# Substitutions in a minibinder against a DUF4440 domain protein

The target is a DUF4440 domain-containing protein from Pseudomonadota.

Target sequence: MQRTKSNSAEETSRNDSIMSFEKMGDQQLWDIANPIMDNLMDASTQLDHAKHVRDFTERMKVIVTPEYFQRICQQYQAEKGYFSTRMPVAVFRRPDSVAIVWKQSFTKAPGEFVAEMVLVHKNGKYWVDHVMVF

Starting binder: SFFYFFVENPDRMRELIRELIRDGASDREILRAVLREFFGGYDEDDVPDIFRDMLYFAIAFLREQ

Backbone model:
Amino acid sequence: MQRTKSNSAEETSRNDSIMSFEKMGDQQLWDIANPIMDNLMDASTQLDHAKHVRDFTERMKVIVTPEYFQRICQQYQAEKGYFSTRMPVAVFRRPDSVAIVWKQSFTKAPGEFVAEMVLVHKNGKYWVDHVMVF
Amino acid sequence: SFFYFFVENPDRMRELIRELIRDGASDREILRAVLREFFGGYDEDDVPDIFRDMLYFAIAFLREQ
Repeated sequence: MQRTKSNSAEETSRNDSIMSFEKMGDQQLWDIANPIMDNLMDASTQLDHAKHVRDFTERMKVIVTPEYFQRICQQYQAEKGYFSTRMPVAVFRRPDSVAIVWKQSFTKAPGEFVAEMVLVHKNGKYWVDHVMVF
Repeated sequence: SFFYFFVENPDRMRELIRELIRDGASDREILRAVLREFFGGYDEDDVPDIFRDMLYFAIAFLREQ
């Protein structure tokens, strides 16, 4: 791993100033959450399991096996197509976690879907402890 | 481990929520049904508060559609 960057959990560990999520502004939270969601959604589009779970907590990695991931991705792609626009809706702050909600559209399905994510801060990193689109 | 990115059948989950809304179920009754049917049957007390809040938000979103 020699690439600069990104907002992965590994990169954010270097900035180990512990700040309660309750002290963060909305823009700070969007700046953290959006690249994480971009990555895991892009990975699901490409059927790339390792990339998809990159920022997941260990709990989430146990649930999201390669086989389960592939089945779910193939199902939504067949039924709804691919992710299109994602529009921010809300953040809900707690001292050690944050819930983030977007409206999500797809290329083949009408209407708006809920995309939601929970981030936790552990060991100086931001980890995905929940994510769902429905 | 409890929640995942795409519920195996999200259309069925959404329709279950909509059916229960039409039947006059409370938000808590809907949450329990969703947890039982789609999330391994976990009790609502075993779900971290922030996950519960996220599901209640999704239920509220679907009530307004």

All structures and effects on binding here are a model's predictions, not measurements.

## Step 1: F5P

F5P, in the binder's N-terminal loop, is predicted to strengthen binding and becomes the baseline. The starting design has no reliable placement, whereas this one settles with P5 just grazing the target's R59 and H130. Such light contact explains little, though proline may help by stiffening the loop.

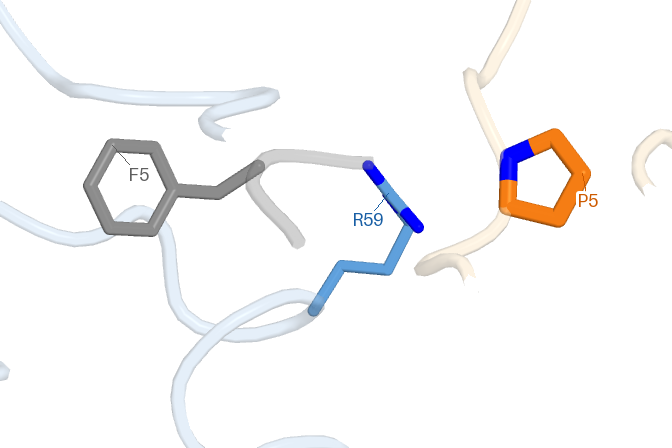
F5P near target R59, with the old binder laid onto the new pose, the old side chain gray, the new one orange and target residues blue. Each close-up shows one of several predicted models, with close polar atoms joined by dashes; the text goes by what most predictions agree on, which may be fewer bonds.

## Step 2: E8P

With E8P, further along the loop, the modelled interface deteriorates. In the baseline, E8 forms a salt bridge with target R71, rests against target Y68 and hydrogen-bonds to it through the backbone. Proline has neither a charge nor a backbone NH, which may be why the pose becomes uncertain. E8 stays.

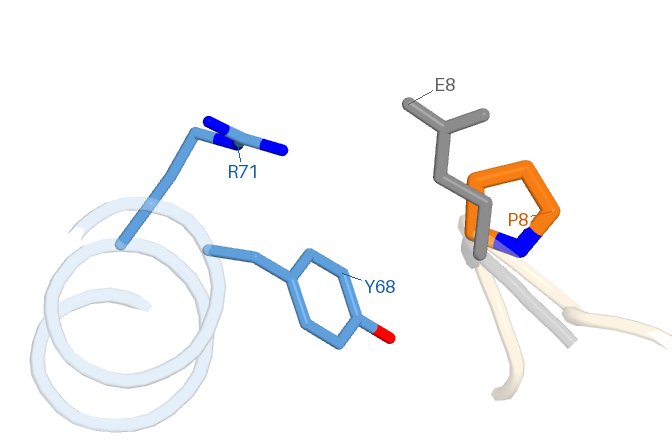
E8P beside target Y68 and R71.

## Step 3: D11L

D11L, in helix 1, leaves predicted binding about the same and is not kept. D11 pairs with target K80 but sits near the like charge of target E79. Leucine instead lies against target Q75 and Y76. The pose shifts, costing binder V7 its backbone hydrogen bond to target Y68 and binder E8 its salt bridge, so gains and losses may cancel.

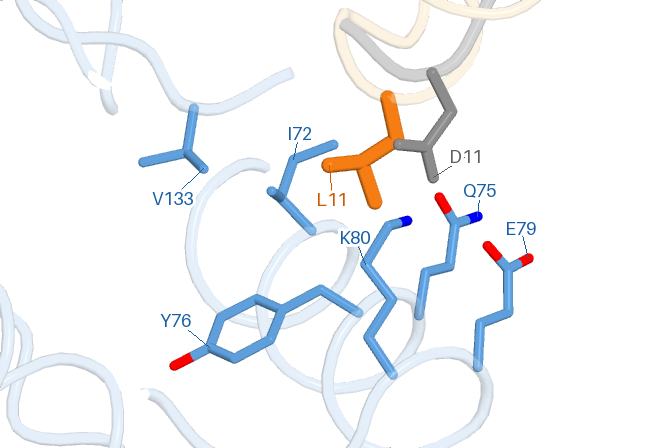
D11L among target Q75, Y76, E79 and K80.

## Step 4: P10R

P10R is predicted to weaken binding sharply and is discarded. P10, early in helix 1, sits against target M132, and with arginine there the model finds no dependable pose. A long, charged side chain probably suits this nonpolar contact far less than a compact ring does.

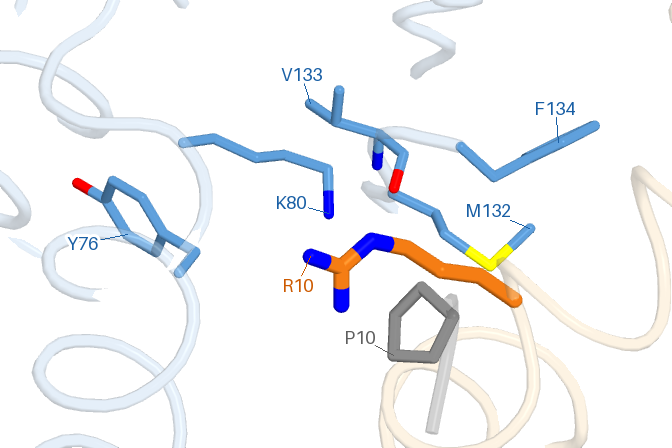
P10R near target Y76, K80 and M132.

## Step 5: D53S

The helix 3 substitution D53S is predicted to destabilize the complex, so the baseline holds. D53 touches target F92 and forms a salt bridge with target R94. The variant's placement is unclear, plausibly because neutral serine cannot supply that charge pairing.

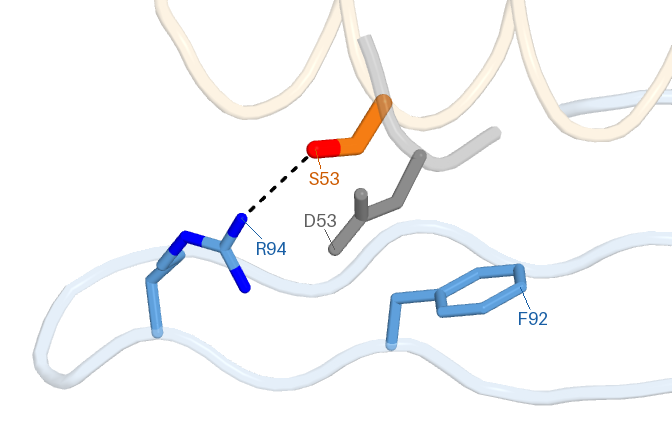
D53S with target F92 and R94.

## Step 6: F3L and M54Q

Together, F3L and M54Q are expected to make a much weaker binder, and neither is kept. Loop residue F3 only brushes target R59 and D129, while M54 in helix 3 nestles against target A99, E116 and V118. A polar amide in that largely nonpolar site could explain why no clear pose emerges, but the two effects cannot be separated.

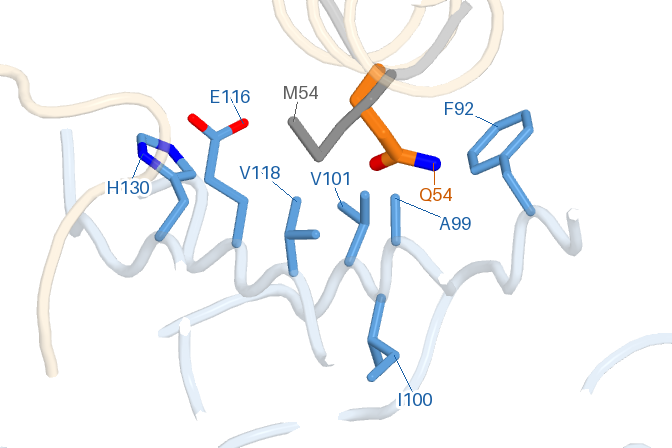
M54Q near target A99, E116 and V118, with the variant laid onto the earlier pose.

## Step 7: A58Y

A58Y is predicted to impair binding and is dropped. From helix 3, alanine's methyl group fits against target V114 and F134. The tyrosine variant cannot be placed with confidence, suggesting too little room for a large ring.

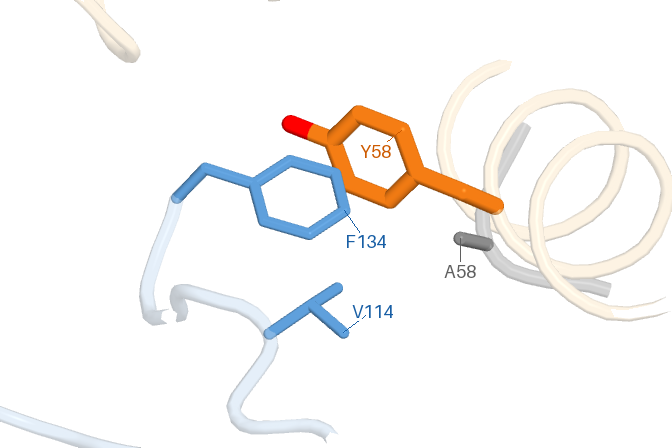
A58Y facing target V114 and F134.

## Step 8: E8I

The E8I variant is expected to be a weaker binder, leaving the baseline unchanged. Its pose is unresolved. Isoleucine could in principle lie against target Y68, and unlike proline it keeps the backbone NH, so the missing salt bridge to target R71 looks like the shared problem.

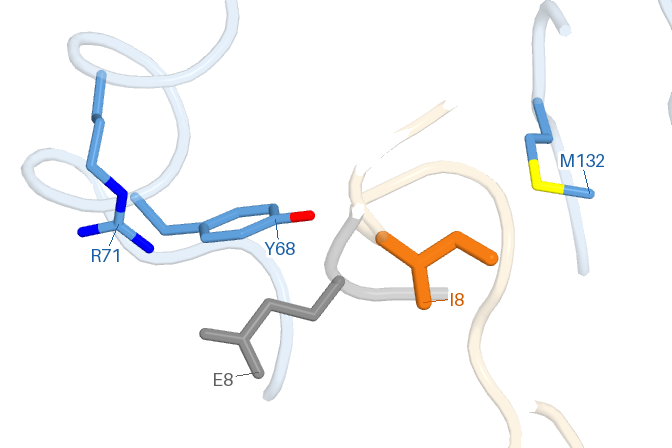
E8I laid onto the earlier pose, beside target Y68, R71 and M132.

## Step 9: E8R

Reversing the charge with E8R is predicted to weaken binding, and glutamate is retained. Arginine would turn the attraction to target R71 into repulsion, and no trustworthy pose appears. All three replacements remove the negative charge, which is probably what this position contributes.

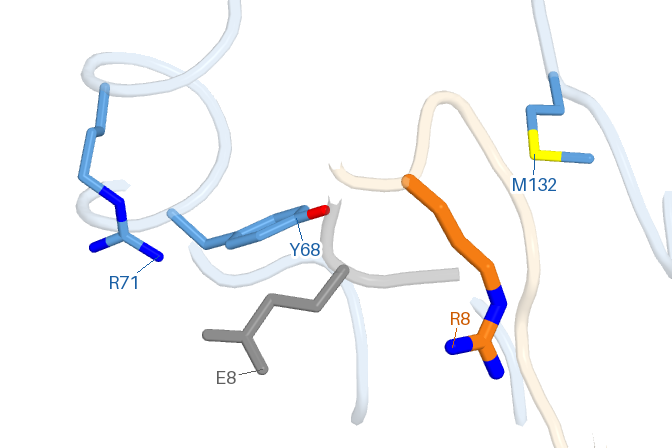
E8R laid onto the earlier pose, near target Y68, R71 and M132.

## Step 10: F61T

The modelled interface deteriorates with F61T, so F61 remains. Its ring reaches from helix 3 to target K103 and V114. Small, polar threonine likely cannot cover the valine and the lysine's hydrocarbon stem, and the binder's position becomes doubtful.

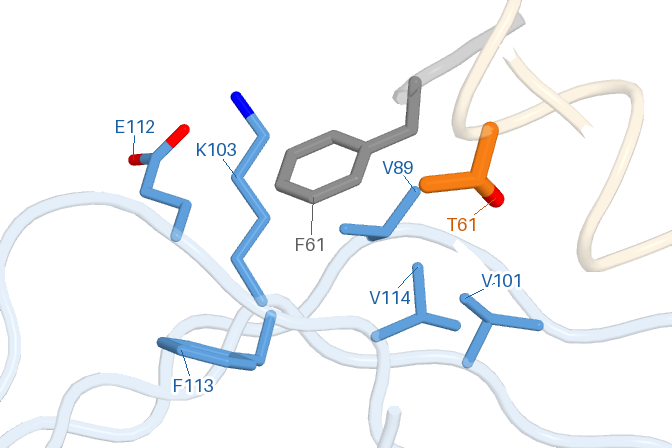
F61T near target K103, E112 and V114.

## Step 11: M54F

M54F is predicted to destabilize the complex severely and is set aside. Flexible methionine can adapt to the surface formed by target A99, E116 and V118, whereas phenylalanine yields no convincing pose. Both are hydrophobic, so the ring's bulk and rigidity are the likely obstacles.

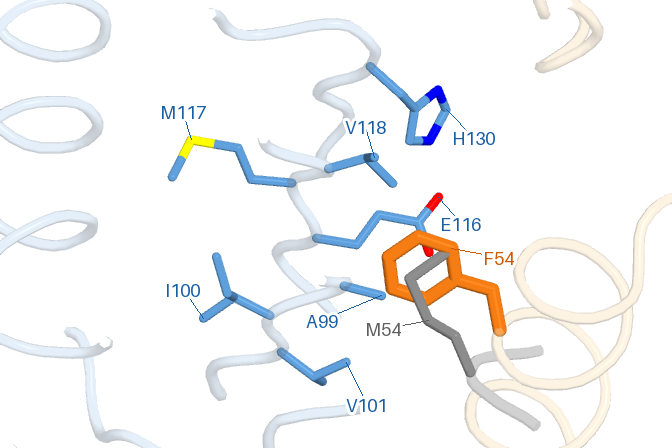
M54F among target A99, E116, V118 and H130.

## Step 12: R14A

Trimming a helix 1 side chain with R14A is predicted to impair binding, and arginine stays. R14 lies along target F113 and F134 and hydrogen-bonds to the backbone of F134. Alanine has neither the reach nor the side-chain donors, which may account for its uncertain placement.

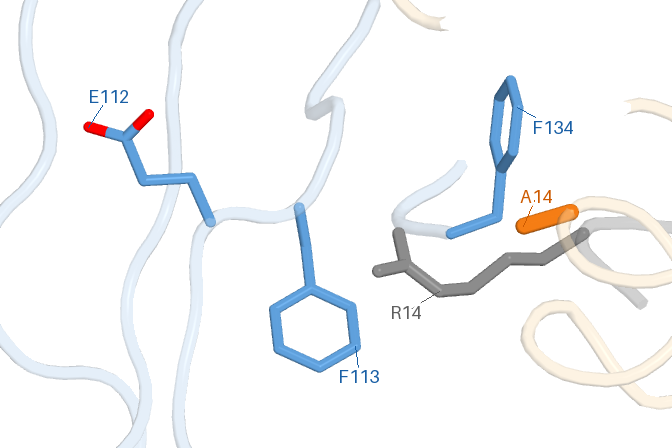
R14A beside target E112, F113 and F134.

## Step 13: I50F

I50F is expected to give a weaker binder and is not carried forward. I50, in helix 3, tucks among target F92, R94, V98 and A99. The model cannot settle the variant on the target, perhaps because a broad ring overfills a site that suits isoleucine.

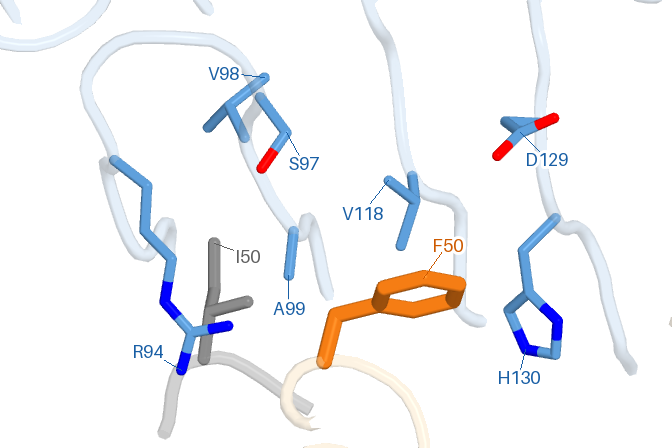
I50F near target R94, S97, V98 and A99.

## Step 14: D53R

D53R is predicted to weaken binding, so the baseline stands. It replaces the aspartate beside target F92 and R94 with a positive residue, and the pose is unreliable. Serine and arginine differ greatly in size, which points to the lost salt bridge as their common cost.

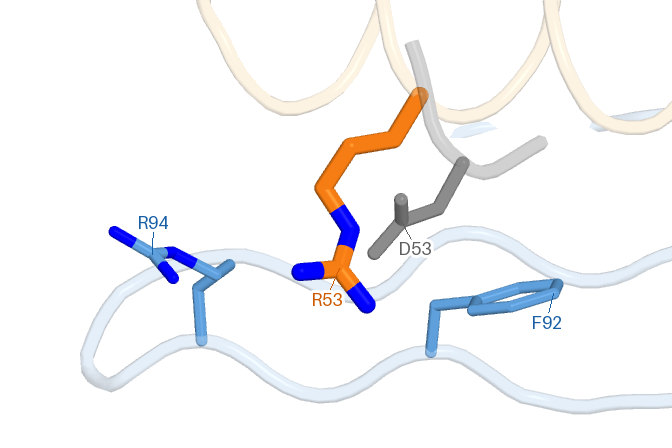
D53R with target F92 and R94.

## Step 15: F2E and F38L

With F2E and F38L, the modelled interface improves greatly, and both join the baseline. F2, in the N-terminal loop, has no consistent target contact, but E2 forms a salt bridge with target R59. Nearby, binder Y4 gains packing against target I63, and binder P5 against target H130.

Position 38, in helix 2, makes no lasting contact with the target as either residue. Anchoring the loop by charge is an appealing explanation, but L38 might contribute through the binder's own fold, and neither substitution is tested alone.

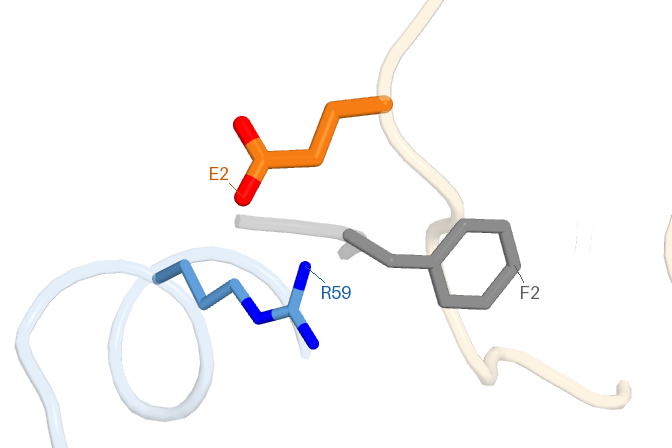
F2E beside target R59, with the old binder laid onto the new pose.

## Step 16: F51Y

F51Y, in helix 3, is predicted to stabilize the complex and enters the baseline. F51 touches target H130, while tyrosine reaches target V118 as well. H130 also gains packing from binder M54 and a backbone hydrogen bond from binder P5, and the backbone hydrogen bond to target Y68 passes from binder V7 to E8. The added hydroxyl shows no hydrogen bond to the target, so the benefit may come from a snugger overall fit.

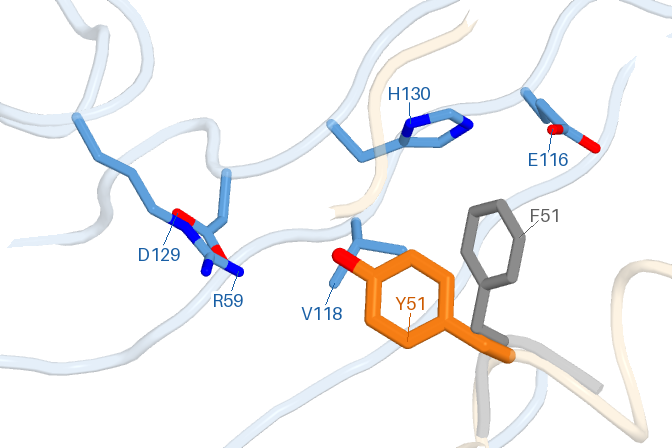
F51Y near target V118, D129 and H130.

## Step 17: M54L

Predicted binding is essentially unchanged by M54L, and methionine stays. Leucine keeps contact with target A99 and E116 but loses V118 and H130. Binder D49 and F61 gain contacts with target R94 and F113, respectively, while binder I17, I50 and A58 lose theirs with target F134, S97 and V114. The site seems to accept an aliphatic side chain of similar size far more readily than an aromatic one.

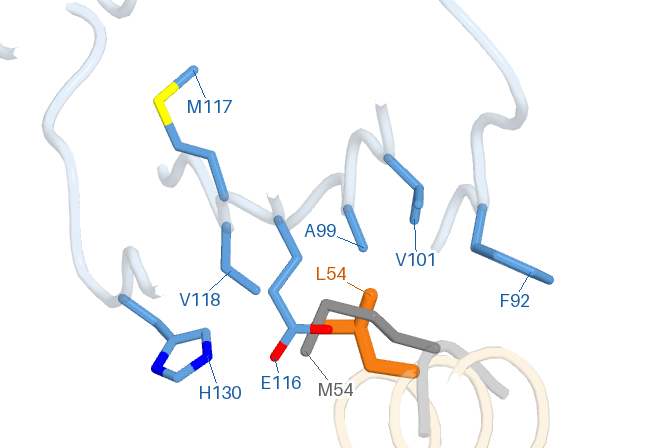
M54L among target A99, E116, V118 and H130.

## Step 18: V7P and M13L

Combining V7P in the loop with M13L in helix 1 is predicted to impair binding greatly, and neither is adopted. P7 preserves valine's contact with target M132 and adds a backbone hydrogen bond to target Y68. L13 still touches M132 but loses methionine's contact with target F134.

Elsewhere, binder F6 meets target V64, and binder Y51 gains hydrogen bonding to target D129. Binder E8 loses its bond to Y68, while binder P5 and L62 part from target R59 and V114. These mixed changes do not readily explain so large a drop, and neither substitution can be singled out.

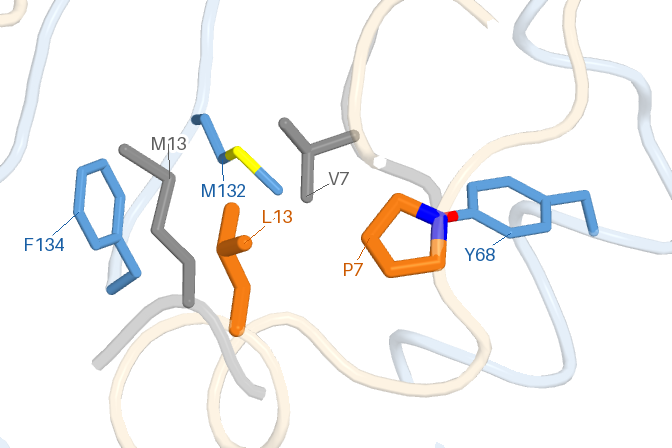
V7P and M13L with target Y68, M132 and F134.

## The best design

The baseline from step 16 is the best overall. It carries F2E, F5P, F38L and F51Y, has a confidently modelled interface, and is expected to be a much stronger binder than the starting design.

Final binder: SEFYPFVENPDRMRELIRELIRDGASDREILRAVLRELFGGYDEDDVPDIYRDMLYFAIAFLREQ

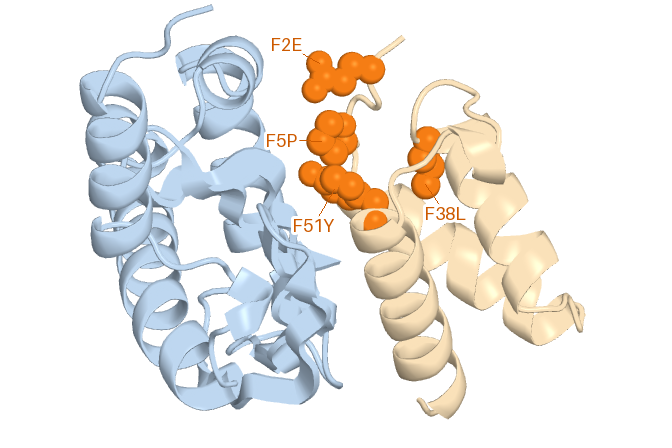
The final complex, with the target pale blue, the binder pale orange and side chains that differ from the start as orange spheres.

## What this target wants from a binder

The predictions favor closely fitted, mostly hydrophobic side chains over the target's strands. Binder helix 3 supplies branched I50, tyrosine at 51, methionine or leucine at 54, small A58 and aromatic F61, alongside the untested F57 and L62. From helix 1, P10, M13, R14 and I17 cover the patch around target M132 and F134, with R14 also hydrogen-bonding to the target backbone.

Around this core, the models favor acidic residues facing target arginines: binder E8 with R71, D53 with R94 and probably E2 with R59. Proline is preferred to phenylalanine at loop position 5, and position 11 tolerates aspartate or leucine.

The predictions argue against removing or reversing the charges at binder positions 8 and 53, putting arginine at 10, shortening R14 or F61, and placing bulky aromatic rings at 50, 54 or 58.